# Shaping a minibinder for a Nocardiopsaceae protein

An isoleucine offers its branched, oily side chain from a strand in the middle of this binding site, with proline-rich loops and charged helices nearby. The target is a putative restriction endonuclease domain-containing protein from Nocardiopsaceae, and the binder has 66 residues, forming a strand and two helices. All structures and effects described here come from computation, not experiment.

Target sequence: MSPLTRSLTALGLPTFKGDEDHPAPPSERPYPPEGERSTSPDRGDERIRRKHRYEARRLATVGDENDPTNGDDMSVPVTDDPVVFGTRVSIPLPPQGGFTAEDLDRIPDLPPHTELIDGSLVLVSPQQRFHMFVLKLLEQRLDAQIPQELRTYREMTVRIGERQRPEPDLMLVRAEERKALHNTWVEPHVVELVVEVVSPESEVRDIERKPQIYAEAGIPHFWLVEEESEGEPVVHTYELDPLNKVYANLRSHRGRLGVTAPCALDIDLTRIRRYY

Starting binder: FEILDLGPLQVNPEKSAEENYEDFIEDAREFFEEKGKSERRQEISLSYLRSYAYFIKERIEELKRQ

Here is the predicted structure of the unmutated complex.
């Protein structure tokens, strides 16, 4: 039973697409139902005063919804509350059917490393130390063993499609001409391997949806990395079935990762312990 | 696509970043309700807004340190 099959069955989640015109929310799960997030009893006065200041400021700025300077001088009343006002909070709302890759280029102040998955924005969260250390190990060991035709890439977008701009944790990419040095993306046809490290916030996406996107794009090899026990990685390797456009031939590697494709690799996974 | 502008982020330095974030989310809910959004559309809008939780909390922490 593959981790993808087991995880889908255990979670009971669909394997694709948004439903009513809106994509699924990004990686983070919603908090408990709204009824459980009540304010404390003693917060009524503060909340009313904060709401009134918010509305007054809102009315002063509404003359042009997108003008950040509108109404700033009506801004901060003198108050007992020790409130600090920050910069404006502006959140893009997706159009019907979700965002496109072209939309990403037009969103102001988009956080770096934001991904586009099925038309939904996926924002980066802080990575755990395990995530950072396993990628450091894998990058170093791959760099020592890959042939000169391949390069390790990190933090680079793959231009898969109109609604798909993923950023894999690690990749093996065919060396390109020197002119590509200034590109901020790679095309899927030069990608030989994608590596994704599971994190708590992205587990379903990493296990279920991203592999489907990579397989549909024709990427020959996919590795899914999990923390199996505290600090100990397991690496699940998959190979593309090009006829069916799915990943198959799952093998799980503990302690040592030995494969012959995409090239001959022999990685001692216990070396991660040197970082602890 | 449309940009939702919620105005300047209000931070009480005596509260944790999580407490300030939950206050912000509750204010946004009331804002959507006043705009006449149905309960379903409020949840959809809040779900997208919650996707920015990390960045909003980071900005709150930054403002608390000022």
């Amino acid at each position: 039973m593959s981790p993808l099959t087991r995880s889908l069955t255990a979670l009971g989640l669909p394997t694709f697409k948004g439903d009513e015109d809106h994509p699924a929310p990004p990686s983070e799960r919603p908090y408990p139902p709204e009824g459980e997030r009540s304010t404390s009893p003693d917060r009524g006065d503060e909340r009313i005063r904060r709401k009134h200041r918010y509305e007054a400021r809102r009315l002063a700025t509404v003359g042009d919804e997108n003008d950040p300077t509108n109404g700033d001088d009506m801004s901060v009343p003198v108050t007992d509350d020790p409130v600090v006002f920050g910069t404006r909070v502006s959140i893009p709302l997706p159009p019907q059917g979700g965002f496109t890759a072209e939309d990403l280029d037009r969103i102001p102040d988009l956080p770096p490393h934001t991904e586009l998955i099925d038309g939904s924005l996926v924002l980066v969260s802080p990575q755990q130390r395990f995530h950072m250390f396993v990628l450091k190990l894998l990058e170093q060991r791959l760099d020592a063993q890959i042939p000169q035709e391949l390069r390790t890439y990190r933090e680079m977008t793959v231009r898969i499609g109109e609604r798909q701009r993923p950023e894999p944790d690690l990749m093996l990419v065919r060396a390109e001409e020197r002119k590509a040095l200034h590109n901020t993306w790679v095309e899927p046809h030069v990608v030989e391997l994608v590596v994704e490290v599971v994190s708590p916030e992205s587990e379903v996406r990493d296990i279920e949806r991203k592999p489907q996107i990579y397989a549909e794009a024709g990427i020959p090899h996919f590795w899914l990395v999990e923390e199996e026990s505290e600090g100990e990685p397991v690496v699940h390797t998959y190979e593309l079935d090009p006829l069916n456009k799915v990943y198959a031939n799952l093998r799980s590697h503990r302690g040592r990762l030995g494969v012959t494709a995409p090239c001959a690799l022999d990685i001692d996974l216990t070396r991660i312990r040197r970082y602890y | 696509f449309e940009i939702l502008d919620l105005g300047p982020l209000q931070v009480n330095p005596e509260k944790s970043a999580e407490e300030n974030y939950e206050d912000f989310i509750e204010d946004a809910r009331e804002f959507f309700e006043e705009k006449g959004k149905s309960e379903r559309r409020q949840e959809i809008s809040l779900s997208y807004l919650r996707s920015y939780a990390y960045f909003i909390k980071e900005r709150i922490e930054e403002l608390k340190r000022q």

Each candidate is built from and compared with the template, the best design so far. Residues belong to the binder unless marked as the target's.

## 1. Y52A and A53K

In the second helix, Y52 rests against target I91 and L123, while A53 has no regular partner. Do Y52A and A53K leave binding intact?

Yes, and they greatly improve predicted binding, so this candidate becomes the template. A52 only grazes target L123, and K53 target E203. The binder resettles, with Q10 and R40 hydrogen-bonding to the target backbone at R50 and D118. Removing the bulky ring may allow a better fit, but neither substitution is tested alone.

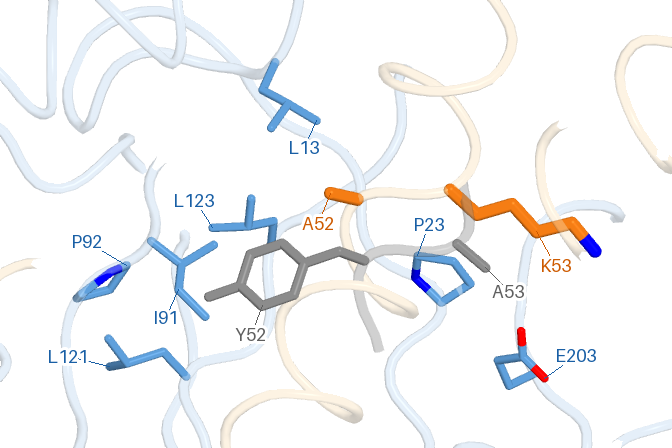
Y52A and A53K, with old side chains gray and new ones orange, beside target I91, L123 and E203 in blue. The close-ups each come from a single predicted structure, whose polar contacts are dashed; the text counts only contacts that most of the models share.

## 2. I56L

I56, in the second helix, makes no lasting target contact. Would you keep the I56L candidate or drop it?

Either way; predicted binding hardly shifts, and the template stays. Leucine also lacks a partner, so although the binder moves, exchanging similar hydrophobic side chains here probably matters little.

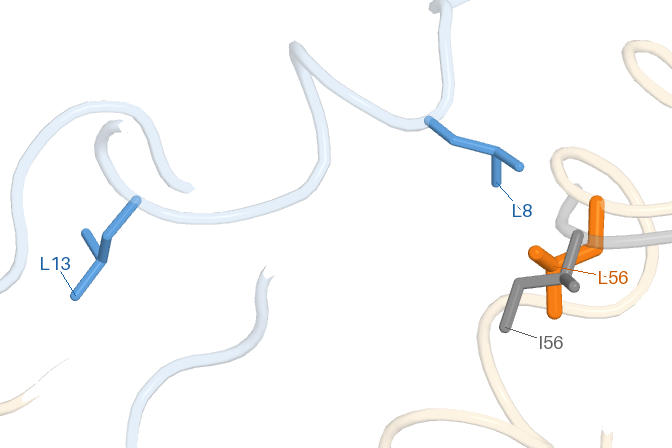
I56L with target L8 and L13.

## 3. P8Y and K37V

Strand residue P8 lies against target R57 and F85, and loop residue K37 brushes target L93. How do P8Y and K37V look for binding?

Poor; predicted binding deteriorates. Y8 meets target F85, T87 and R88, and V37 settles against target L93, but Q10 loses its hydrogen bonds to target R50 and R53. The larger ring may displace the strand, though the valine could also contribute.

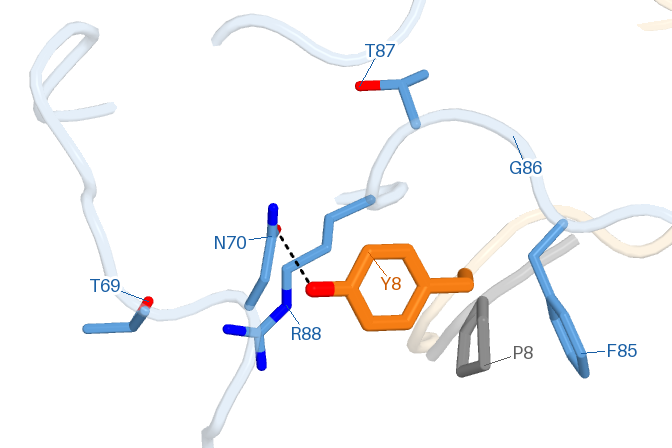
P8Y with target F85, T87 and R88, the old binder overlaid on the new pose.

## 4. E43D

E43, in the second helix, has no consistent target partner. With E43D, would the binder hold on more firmly?

No, it is predicted to hold about as firmly, and the template stands. Aspartate keeps the negative charge and likewise finds no partner, which probably explains the indifference.

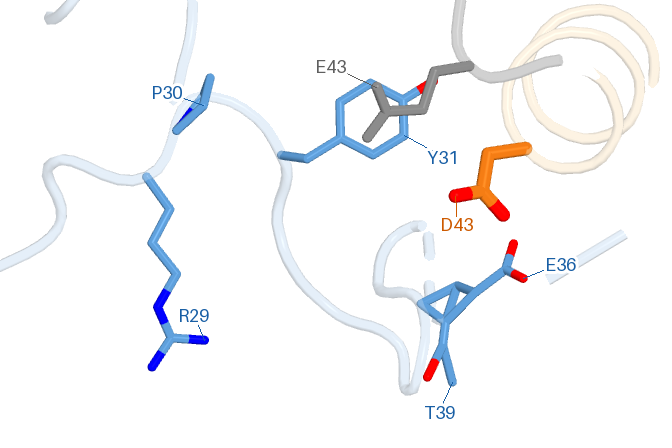
E43D with target R29, Y31 and E36.

## 5. L9S

The backbone of strand residue L9 hydrogen-bonds to target G86 and T87. Will the target be bound less tightly after L9S?

Yes, far less tightly in the prediction. S9 touches target R53 instead, and G7 loses its backbone pairing with target V89. Serine could form the same backbone bonds as leucine, so the hydrophobic side chain probably helps keep the strand in position.

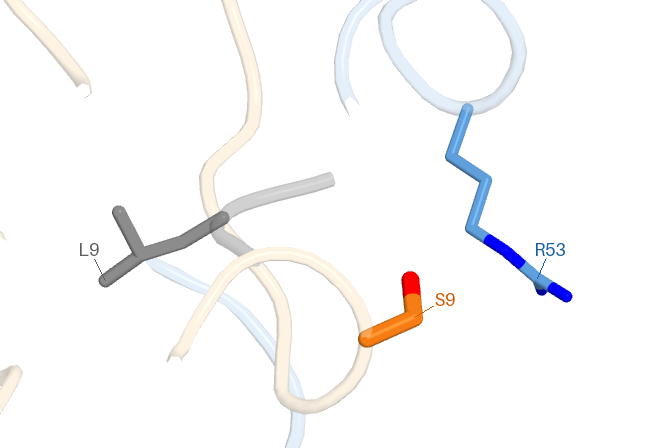
L9S with target R53, the old binder overlaid on the new pose.

## 6. I3R and F55W

Strand residue I3 contacts target S90, while F55 in the second helix meets target P14 and P126. Would I3R and F55W hurt how this binder sticks?

No, they are predicted to help, and both enter the template. R3 hydrogen-bonds to the backbone and side chain of target S90 and leans on target I91. W55 lies against target P126. Arginine's polar tip suits serine, and a broad ring suits proline, so either could supply the gain.

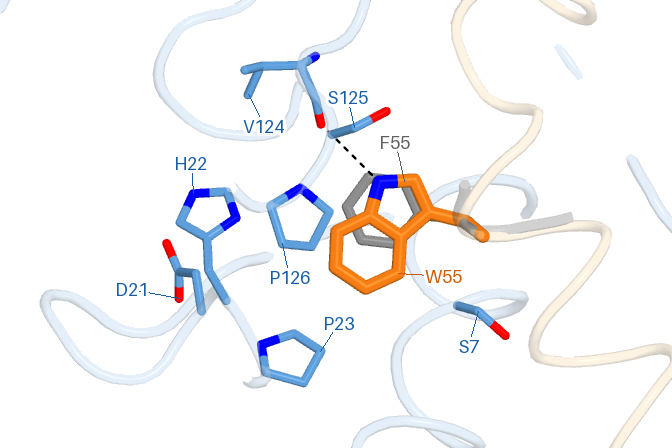
F55W with target V124, S125 and P126.

## 7. F1M and Q10D

The terminal F1 nestles among target D103, R106 and I107, and strand residue Q10 touches target R53. Do F1M and Q10D leave binding intact?

Yes, predicted binding is essentially untouched, and neither is adopted. M1 contacts target P92, F99 and I107, while D10 forms a salt bridge with target R53. Methionine plausibly replaces the ring's hydrophobic contact, although opposing effects could be cancelling.

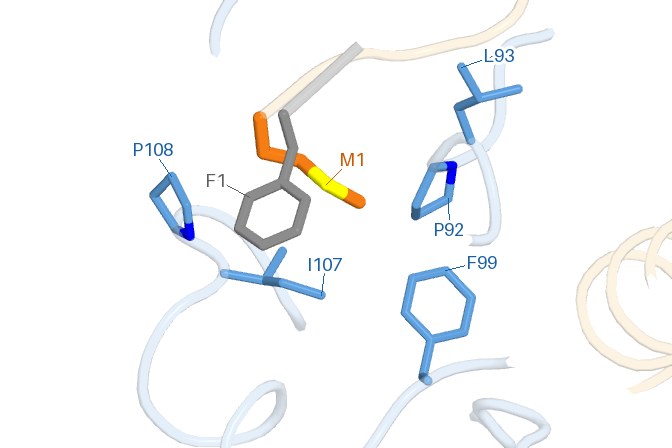
F1M with target P92, F99 and I107, the old binder overlaid on the new pose.

## 8. G7Y and Y48F

Strand residue G7 pairs with the backbone of target V89. Y48, in the second helix, covers target I91, P92, L121 and L123. Would you keep or drop a candidate with G7Y and Y48F?

Either way; computed binding is about level, so the template stays. F48 retains those partners and adds target L11, suggesting that the ring matters more than the hydroxyl. Y7 gives up backbone pairing for contact with target Y54, perhaps an even trade.

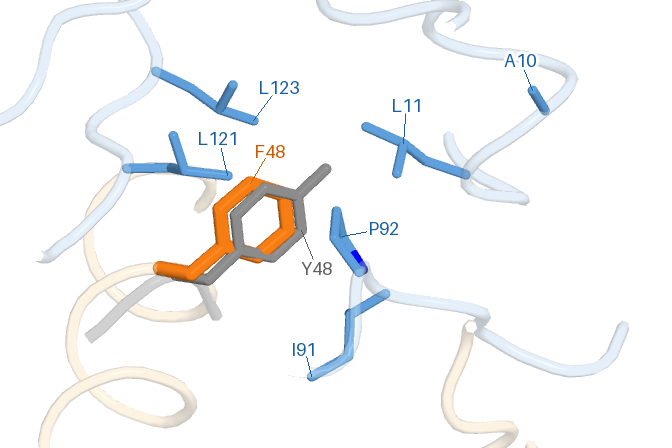
Y48F with target L11, I91, P92, L121 and L123.

## 9. E19P and D23F

In the first helix, E19 has no stable target contact and D23 sits against target R50. How do E19P and D23F look for binding?

Unremarkable, with predicted binding about the same; neither is kept. P19 stays unengaged, while F23 reaches target Y54 and R57. Losses elsewhere, including the contact of L49 with target I91, may offset that packing.

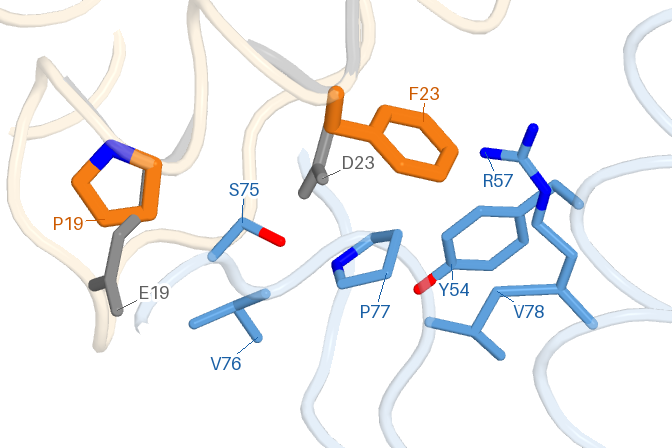
D23F and E19P with target Y54, R57 and P77, the old binder overlaid on the new pose.

## 10. F1D and L4A

F1 touches target D103, R106 and I107. Strand residue L4 pairs with the backbone of target I91 and contacts target L93. With F1D and L4A, would the binder hold on more firmly?

No, it is expected to hold far less firmly. The binder cannot be placed reliably, so new contacts are unknown. Stripping hydrophobic bulk from this end is a plausible cause.

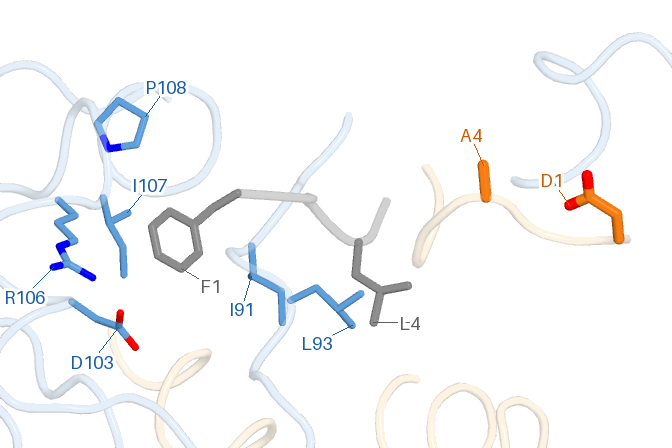
F1D and L4A laid onto the earlier pose, with target I91, L93, D103 and I107.

## 11. L4E and R40P

L4 lies along target I91 and L93. R40, in the second helix, hydrogen-bonds to the target backbone at G97 and D118, despite nearby target R163. Will the target be bound less tightly after L4E and R40P?

Yes, modelled binding is far weaker, and no dependable arrangement emerges. Glutamate brings charge to an oily patch, while proline lacks arginine's hydrogen-bond donors; either might be responsible.

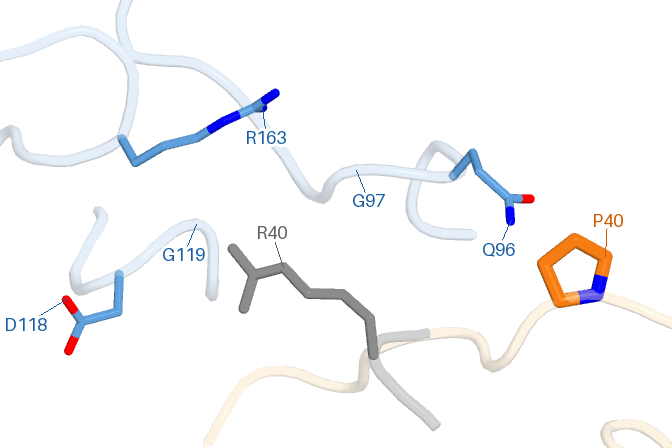
R40P laid onto the earlier pose, with target G97, D118 and R163.

## 12. S47D

S47, in the second helix, hydrogen-bonds to target R205. Would S47D hurt how this binder sticks?

No, it is predicted to help, and it joins the template. D47 nestles against target S120 and hydrogen-bonds to it, while P13 regains contact with target P82. The carboxylate probably makes a good acceptor for the serine hydroxyl; no salt bridge with target R205 appears.

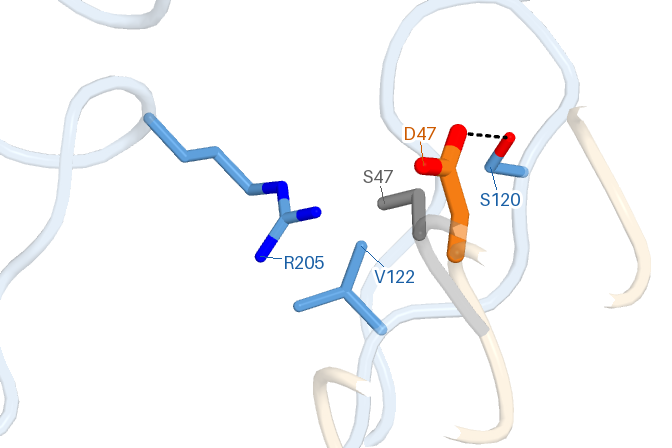
S47D with target S120, V122 and R205.

## 13. Y54P

The binder's Y54, in the second helix, rests on target P126. Does Y54P leave binding intact?

No, it severely impairs predicted binding. P54 only skims target S125 and E201, and R40 and R41 lose packing against target G97 and Q96. Proline removes the aromatic surface and probably distorts the helix.

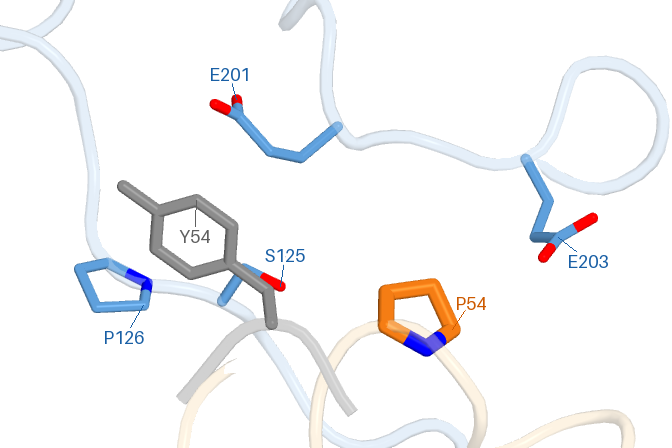
Y54P with target S125, P126 and E201.

## 14. L6R and R59P

Strand residue L6 holds target V89 through backbone pairing and packing, while R59 in the second helix grazes target T87. Would you keep or drop a candidate with L6R and R59P?

Drop it; predicted binding suffers badly. R6 keeps the pairing but loses the packing, G7 unpairs from target V89, and P59 has no lasting partner. Charge beside a valine and proline within a helix are both plausible culprits.

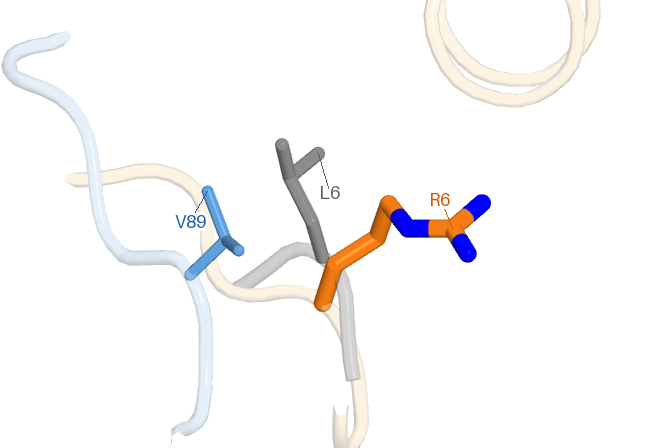
L6R with target V89, the old binder overlaid on the new pose.

## 15. D5Y and E30W

Strand residue D5 forms a salt bridge with target R88, and E30 in the first helix lightly meets target K51 and Y54. How do D5Y and E30W look for binding?

Very poor; predicted binding deteriorates sharply. The placement is too uncertain for contacts to explain why, but losing the salt bridge or crowding the interface with large rings could be the reason.

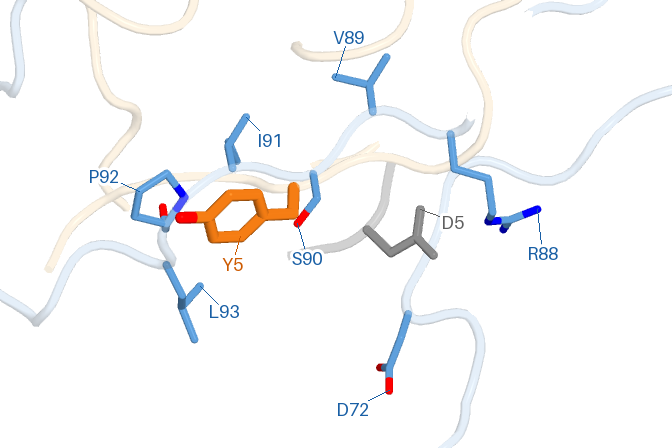
D5Y laid onto the earlier pose, with target R88, V89 and S90.

## What the target wants

The best design is candidate 12, which carries I3R, S47D, Y52A, A53K and F55W and is predicted to bind far better than the start.

Final binder: FERLDLGPLQVNPEKSAEENYEDFIEDAREFFEEKGKSERRQEISLDYLRSAKYWIKERIEELKRQ

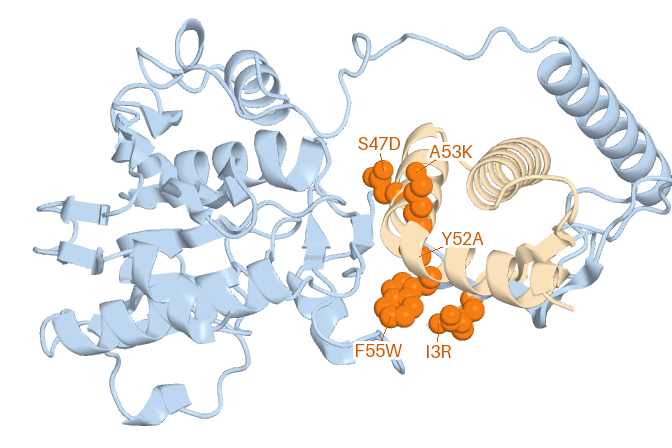
The final complex, with the target pale blue, the binder pale orange and side chains that differ from the start as orange spheres.

The predictions favor a binder whose residues 2 to 11 pair with the target backbone between V84 and L93. Along this stretch, they favor leucine at 9 and, judging from paired substitutions, hydrophobic side chains at 1, 4 and 6, arginine at 3, proline at 8 and an acid at 5 facing target R88.

On the second helix, they favor aspartate at 47 for target S120, an aromatic ring at 48 over target I91 and L123, and aromatics at 54 and 55 against target P126. A small residue at 52, together with lysine at 53, also suits the modelled fit.

The changes to avoid, by these predictions, are small or polar replacements for the strand leucines, proline at 54 and, less certainly, bulky rings at 5, 8 or 30 and prolines elsewhere in the second helix.